# An antibody Fv against rice cysteine proteinase inhibitor 10

The starting design is an antibody Fv that sits across the strands of cysteine proteinase inhibitor 10 from Oryza sativa subsp. indica.

Target sequence: DEASPSNAAAPAAPVLVGGRTEIRDVGSNKAVQSLGRFAVAEHNRRLRHGGSGGPADPVPVKLAFARVVEAQKQVVSGVAYYLKVAASARDPRGGAAAGGDRVFDAVVVVKAWLKSKELVSFTPASSTK

Starting design: VH: QVQLQESGPGLVKPSETLSLTCTVSGFTDKNFLGHWVRQAPGKGLEWLGVINSEGETRYNTPFTSRLTISVDTSKNQFSLKLSSVTAADTAVYYCARVGKSNQIHWGQGTLVTVSS VL: EIVLTQSPDFQSVTPKEKVTITCRASQSIDPFLHWYQQKPDQSPKLLIKHAKRLQSGIPSRFSGSGSGTDFTLTINSLEAEDAATYYCQQNLQIPYTFGQGTKLEIK

The predicted pose of the binder on its target:
């Protein structure tokens, strides 16, 4: 599982070129779903106290993770995962807000041998969802 | 807190090997990426290559036959050797490190002059 | 190899003015574009990571924008200490590359 970091299991740096490749069967891919959950959790953690989520934040609300609906990966310095994440606005008391699930574009870079995951970006999906 | 310091000869004769060491302190993580970047006088920045804490390397294409980057984790060092140098290799050489936090720290740079 | 082309090469500006520097990539690199500042005889200093993420300790007058192939570094109210050379850099694919640099001078 390329999404799971591991000191003992980390192979040599991937030798693949930097094109994006689609990950199939994302719904049943526990590693990919875990990356989507990480992206939403990290997004929520980064929101600023005091009203808006900070200057120019394109998603200024906390979200509840539903699932990853599409994913691509790309060998970079590590592996970049391009995720389409379904999530809904989160009521402060834990309920979902009106409007149901929306789709967001998240980019997560995993460096397994560094034991590092980084949320690179989190934005509304390029379509109007 | 993470500090990097380049060391090595400032003058190297043409056709010989340029050899530099980057010594790292103030870190708590064992896994990292070590980069070498150079800048010829009056010119822009040029990435040379990278090494990870396991010793795996990637080099910029023009340097693949001349460049060796190595790591000595017991001394908290990674090093650069560039063989068969010419005046075109005169530059300030920088090391840089990316650790678990994904923050980058740079050394101060060291000028290496290739001259007879 | 991904080529980054900055504009302008040089700019002489008055303090307090807004400064815009552009970086154009030879292919889509979003979001793997970063901005560095370099003052004479100093190492590069990371200002903005992943196109838009201002780094800790960098004044809020700096901001980054753009996507795809076109990126912009903005300094909203230039201060004298901002006189420096600015580089964009991509780490989407090896070899990592820098733009040729934009030198800002204070009038």
């Amino acid at each position: 599982d390329e999404a799971s970091p591991s000191n003992a299991a980390a192979p040599a740096a991937p030798v693949l070129v930097g094109g994006r490749t689609e990950i199939r069967d994302v719904g049943s891919n526990k590693a990919v779903q875990s990356l989507g959950r990480f992206a939403v959790a990290e997004h929520n953690r980064r929101l600023r106290h005091g009203g808006s989520g900070g200057p120019a934040d394109p998603v200024p609300v906390k979200l509840a993770f539903a699932r990853v609906v599409e994913a691509q990966k790309q060998v970079v310095s590590g592996v970049a995962y391009y995720l389409k994440v379904a999530a809904s606005a989160r009521d402060p008391r834990g309920g979902a807000a009106a409007g149901g699930d929306r789709v967001f574009d998240a980019v997560v870079v995993v460096k397994a041998w560094l034991k590092s995951k980084e949320l690179v970006s989190f934005t509304p999906a390029s379509s109007t969802k | 807190q993470v500090q990097l310091q380049e060391s090595g000869p400032g003058l190297v004769k043409p056709s010989e090997t340029l050899s530099l060491t980057c010594t790292v302190s103030g870190f708590t993580d064992k896994n990292f990426l070590g980069h070498w970047v150079r800048q010829a006088p009056g010119k822009g920045l040029e990435w040379l290559g990278v090494i990870n804490s396991e010793g795996e390397t990637r080099y910029n294409t023009p340097f693949t036959s001349r460049l060796t980057i190595s790591v000595d984790t017991s001394k908290n060092q990674f090093s650069l050797k560039l063989s068969s140098v010419t005046a075109a290799d005169t530059a300030v050489y920088y090391c840089a490190r990316v650790g678990k936090s994904n923050q980058i720290h740079w050394g101060q740079g060291t000028l290496v002059t290739v001259s007879s | 190899e991904i080529v980054l082309t900055q504009s302008p090469d040089f700019q002489s500006v008055t303090p307090k003015e807004k400064v815009t520097i552009t970086c154009r990539a030879s292919q889509s690199i979003d979001p793997f574009l970063h901005w560095y500042q370099q003052k004479p005889d100093q190492s590069p200093k990371l200002l903005i990571k992943h196109a838009k993420r201002l780094q800790s300790g960098i004044p809020s007058r700096f901001s980054g924008s753009g996507s795809g192939t076109d990126f912009t570094l903005t300094i909203n109210s230039l201060e004298a200490e901002d006189a420096a050379t600015y580089y964009c850099q991509q780490n989407l694919q090896i070899p990592y590359t820098f733009g040729q640099g934009t030198k800002l001078e204070i009038k």

Numbering is sequential along each chain. Binder residues carry VH or VL, and all others belong to the target. The structures and binding outcomes here are computed estimates, and none has been measured.

VH N31, VH L33 and VH N52 gather around the target's W113, while VH N102 hydrogen-bonds to K111 and S116. VL F32 rests against A80, Y82 and V109, and VL P31 and VL H50 meet V120. VL K49 and VL R53 form salt bridges with E118, and VL Y96 hydrogen-bonds to S77.

## The strand face and the W113 helix

What is the expected effect of VL H50M with VL L92Y? Predicted binding falls sharply. VL H50 originally lies against V120 and VL L92 grazes the region around V76, but the variant cannot be placed reliably, and neither substitution can be blamed alone.

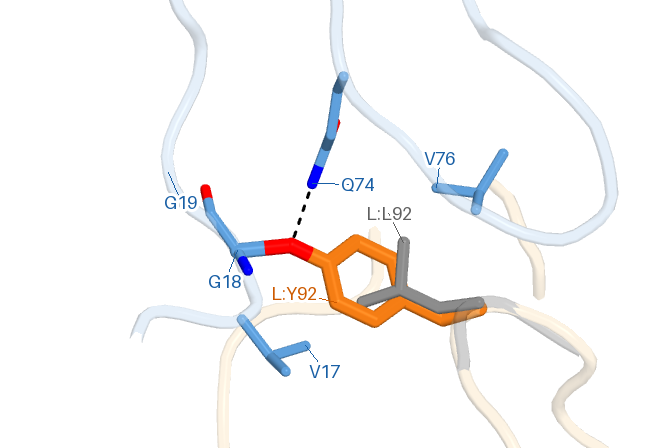
VL L92Y near V17, Q74 and V76, with the old binder laid onto the new pose, the old side chain gray, the new one orange and target residues blue. Only one of the repeated predictions is pictured each time, with dashes for its possible hydrogen bonds; a bond that most other predictions lack is treated as absent in the text.

Is VH R58M with VL D30Y favourable or unfavourable? Neither; the pair looks neutral in the prediction. Both positions start without a steady partner. The methionine reaches P11 and A12 while the tyrosine stays free, and the VH N102 bond to S116 is lost.

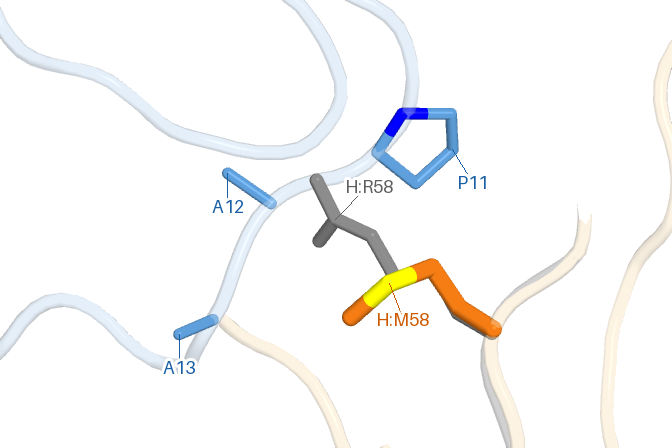
VH R58M beside P11, A12 and A13, with the old binder laid onto the new pose.

How does VH R58I with VL H50G compare with the parent sequence, the best design so far? Its predicted affinity falls far short, and no dependable pose emerges. VH R58 has no steady contact to lose, so suspicion falls on removing the histidine ring from V120, though this round cannot separate the two.

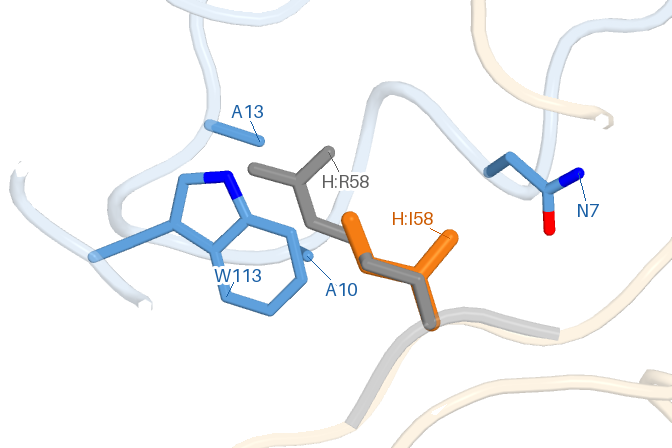
VH R58I with N7, A10, A13 and W113, the old binder overlaid on the new pose.

Does VH G99Y weaken or strengthen the association? It is predicted to weaken it. The glycine only brushes L114, while the tyrosine finds no lasting partner and the binder sits differently. A large ring may not fit this part of CDR-H3.

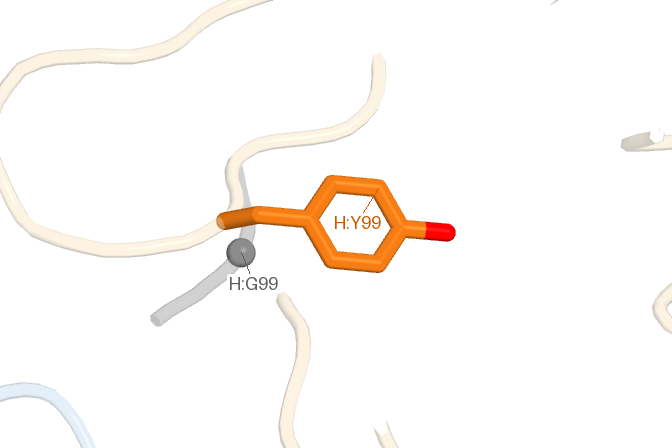
VH G99Y, with the old binder laid onto the new pose and no target residue close enough to draw.

What should VL F32W do to binding? Little change is expected. The larger ring keeps A80 and V109, adds V76, V107 and V120, and hydrogen-bonds to Y82, while VH K100 leaves K115. This largely hydrophobic patch seems to accept either aromatic, and the phenylalanine stays.

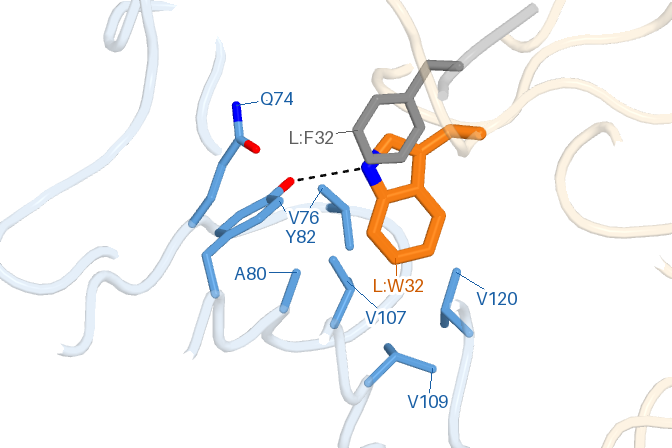
VL F32W among V76, A80, Y82, V107, V109 and V120.

Is VL H50E favourable or unfavourable? It is strongly unfavourable in the model, which finds no trustworthy pose. A carboxylate replaces the ring against V120, plausibly losing that contact and repelling nearby E118.

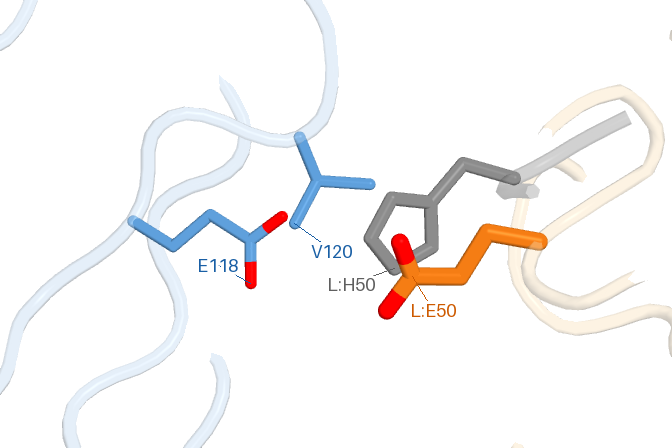
VL H50E beside E118 and V120.

How does VH N31Y compare with the parent sequence? It matches it closely in predicted affinity and is not kept. Asparagine touches W113 and L114 and bonds to the W113 backbone, whereas tyrosine leans on K115. In the shifted pose, VH N52 takes over the backbone bond and VH E54 pairs with K115, perhaps compensating.

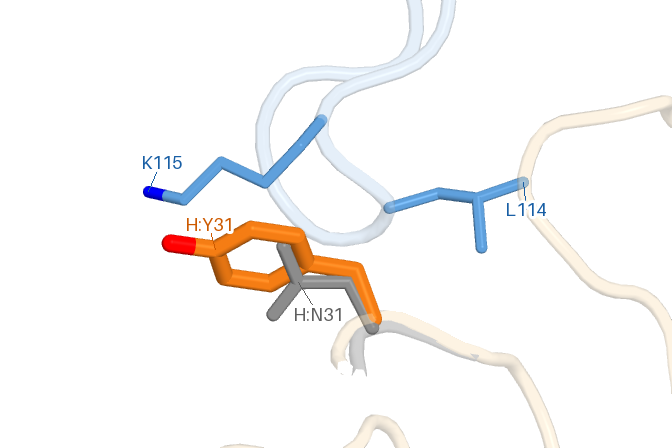
VH N31Y near L114 and K115, with the old binder overlaid on the new pose.

Does VL K49D weaken or strengthen the association? It greatly weakens the modelled association and leaves the pose uncertain. This framework lysine forms a salt bridge with E118, so aspartate probably turns attraction into repulsion. The starting design remains the parent sequence.

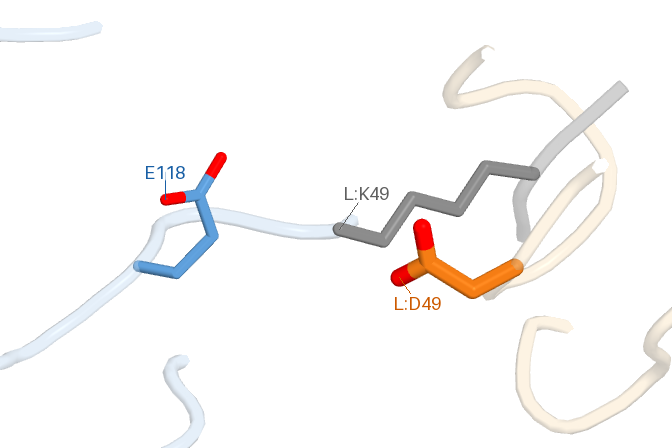
VL K49D beside E118.

## The S77 loop and the interface rim

What is the expected effect of VL L92F with VL I94Y? The pair is expected to enhance binding, and both are carried forward. Where leucine only skims the surface, phenylalanine lies against Q74 and V76, and its backbone bonds to that of S77. Tyrosine also meets S77, where isoleucine has no steady contact. The pose shifts and VL N91 gains a bond to S77, suggesting that CDR-L3 as a whole fits this loop more closely.

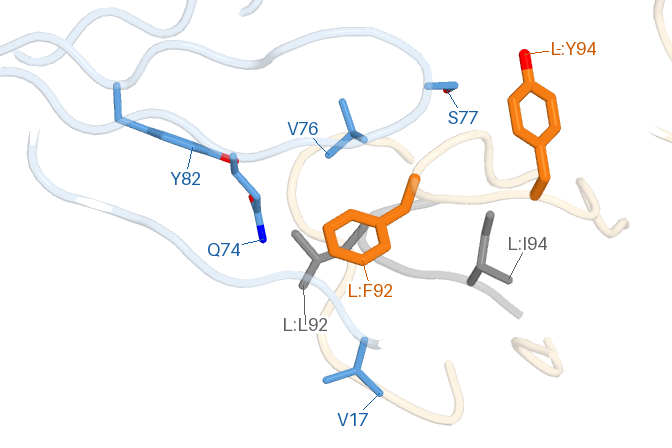
VL L92F and VL I94Y with V17, Q74, V76, S77 and Y82.

Is VH E56K favourable or unfavourable? It is predicted to be favourable and joins the parent sequence. Neither side chain holds a steady target contact in this round, so the contacts do not explain why reversing this CDR-H2 charge helps.

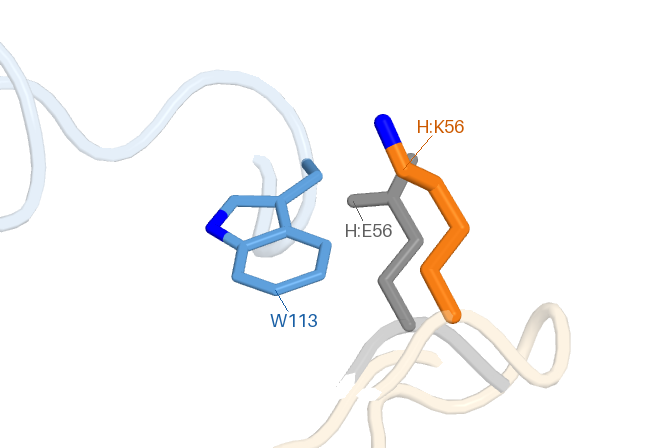
VH E56K near W113.

How does VL Q27W compare with the parent sequence? Its computed affinity is about the same, so glutamine stays. Tryptophan gives this unengaged position a contact with V17, but VL R53 loses its salt bridge to E118, which may offset any gain.

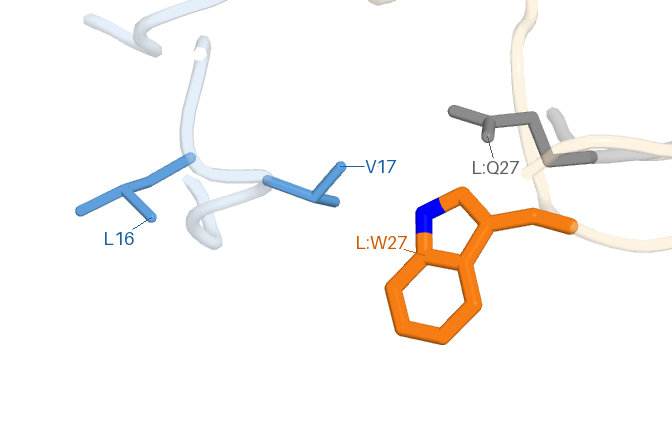
VL Q27W beside L16 and V17.

Does VL F92L weaken or strengthen the association? The prediction is that it weakens it. Leucine keeps V76 and the S77 backbone bond and touches V17, but gives up Q74, while VL N91 and VL Y94 lose their hold on S77. This single reversal indicates that the phenylalanine contributes in its own right.

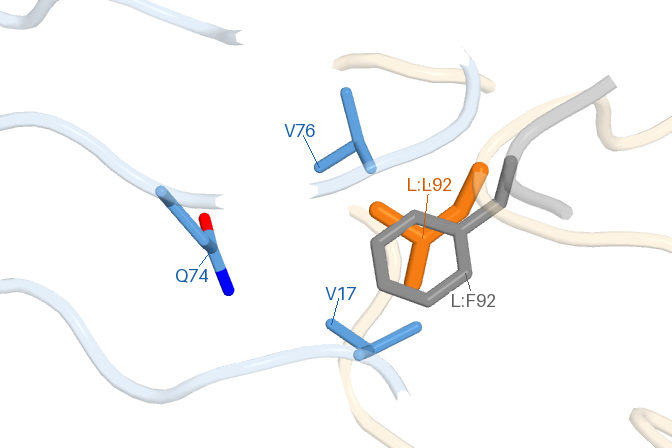
VL F92L with V17, Q74 and V76.

What should VH G99S with VL N91T do to binding? They are expected to enhance it, and both enter the parent sequence. Locally little changes: serine still just brushes L114, and threonine keeps the backbone hydrogen bond to S77. The gain may come from a shift in pose, which bonds VH N52 to the W113 backbone and brings VH N31 and VH E54 to K115, the latter in a salt bridge. Neither substitution can claim the credit alone.

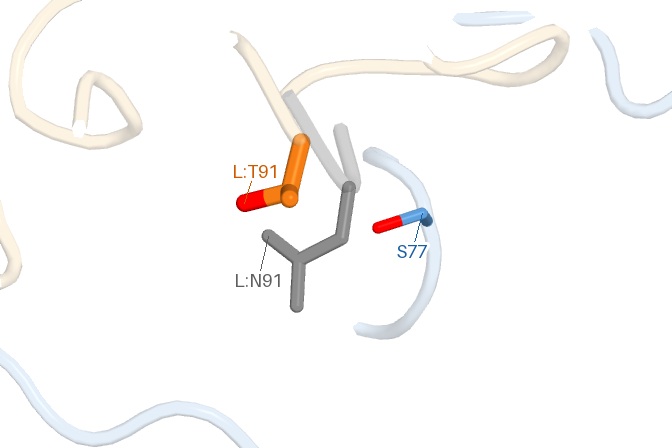
VL N91T beside S77.

## Across the strands, from Q74 to V120

Is VH N31M with VL H50W favourable or unfavourable? It is unfavourable in the prediction, although both residues gain contacts. Methionine adds L114 to K115, and tryptophan keeps E118 and V120 while adding V109 and a hydrogen bond to E118. However, VH N102 loses its bond to K111 and VL F32 leaves A80, so the extra bulk may displace neighbours.

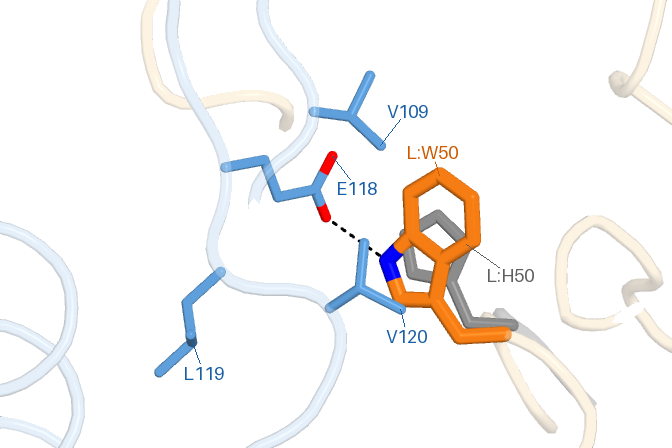
VL H50W among V109, E118, L119 and V120.

How does VL T91S with VL F92V compare with the parent sequence? It falls short in predicted affinity. The backbone bonds to S77 survive, but valine reaches only V76, where phenylalanine also covers V17 and Q74. The pose shifts and VL R53 parts from E118. Lost reach would fit the earlier leucine result, though the serine may also matter.

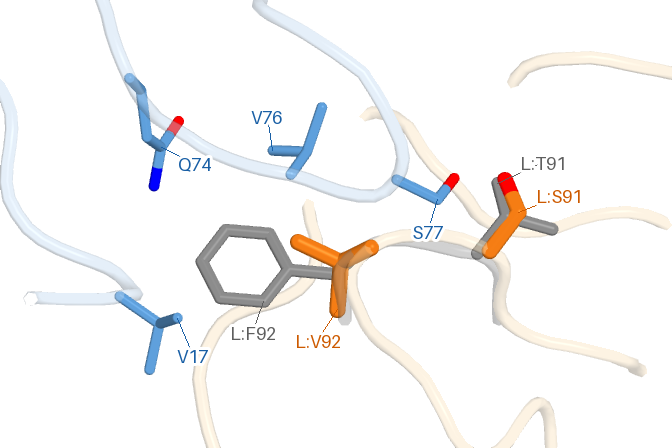
VL F92V and VL T91S with V17, Q74, V76 and S77.

Does VL P31L weaken or strengthen the association? It strengthens the modelled association and is kept. Both residues touch V120, but with leucine, VL F32 also reaches V120 and VL D30 hydrogen-bonds to Y82, although VH K100 stops resting against K115. Replacing the rigid proline may let CDR-L1 settle onto the strands.

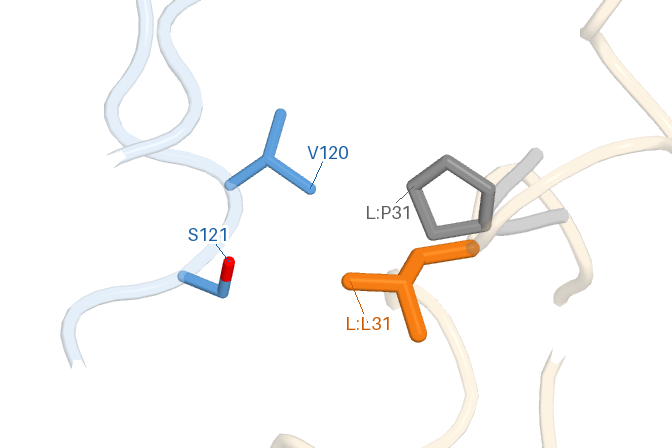
VL P31L beside V120 and S121.

What is the expected effect of VH N102H with VL K49Y? Binding is expected to diminish greatly. Histidine stays against E118 but trades the bonds to K111 and S116 for one to the K117 backbone. Tyrosine gives up the E118 salt bridge and finds no steady replacement. That loss echoes VL K49D, but either substitution could contribute here.

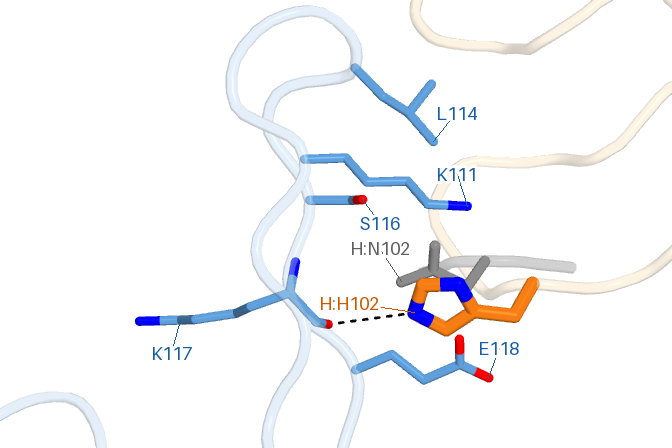
VH N102H among K111, L114, S116, K117 and E118.

## The whole interface

The best design carries VH E56K, VH G99S, VL P31L, VL N91T, VL L92F and VL I94Y. It is predicted to bind far better than the starting design, and its interface is modelled with confidence.

Final design: VH: QVQLQESGPGLVKPSETLSLTCTVSGFTDKNFLGHWVRQAPGKGLEWLGVINSEGKTRYNTPFTSRLTISVDTSKNQFSLKLSSVTAADTAVYYCARVSKSNQIHWGQGTLVTVSS VL: EIVLTQSPDFQSVTPKEKVTITCRASQSIDLFLHWYQQKPDQSPKLLIKHAKRLQSGIPSRFSGSGSGTDFTLTINSLEAEDAATYYCQQTFQYPYTFGQGTKLEIK

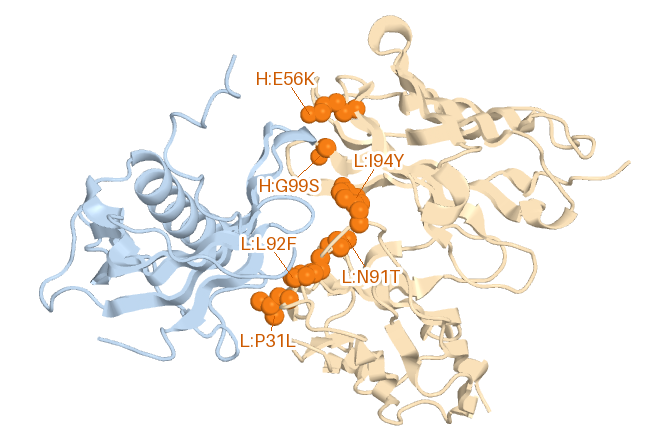
The final complex, with the target pale blue, the binder pale orange and side chains that differ from the start as orange spheres.

Around E118, the predictions favour positive charge from VL K49 and VL R53, with VL H50 spanning E118 and V120. On the neighbouring hydrophobic face, they favour leucine at VL 31 and an aromatic ring at VL 32. At the S77 loop, they favour VL F92 over Q74 and V76, accompanied by backbone hydrogen bonds and the rings of VL Y94 and VL Y96.

On the VH side, the favoured arrangement surrounds W113 with VH L33, VH N52, VH K56 and VH R58, pairs acidic VH E54 with K115, and keeps polar VH N102 bonded to K111 and S116.

The predictions argue against acidic residues at VL 49 or VL 50, a bulky ring at VH 99 and smaller aliphatic side chains at VL 92. They also give little reason to enlarge a side chain merely to add contacts, especially when existing ones are lost in exchange.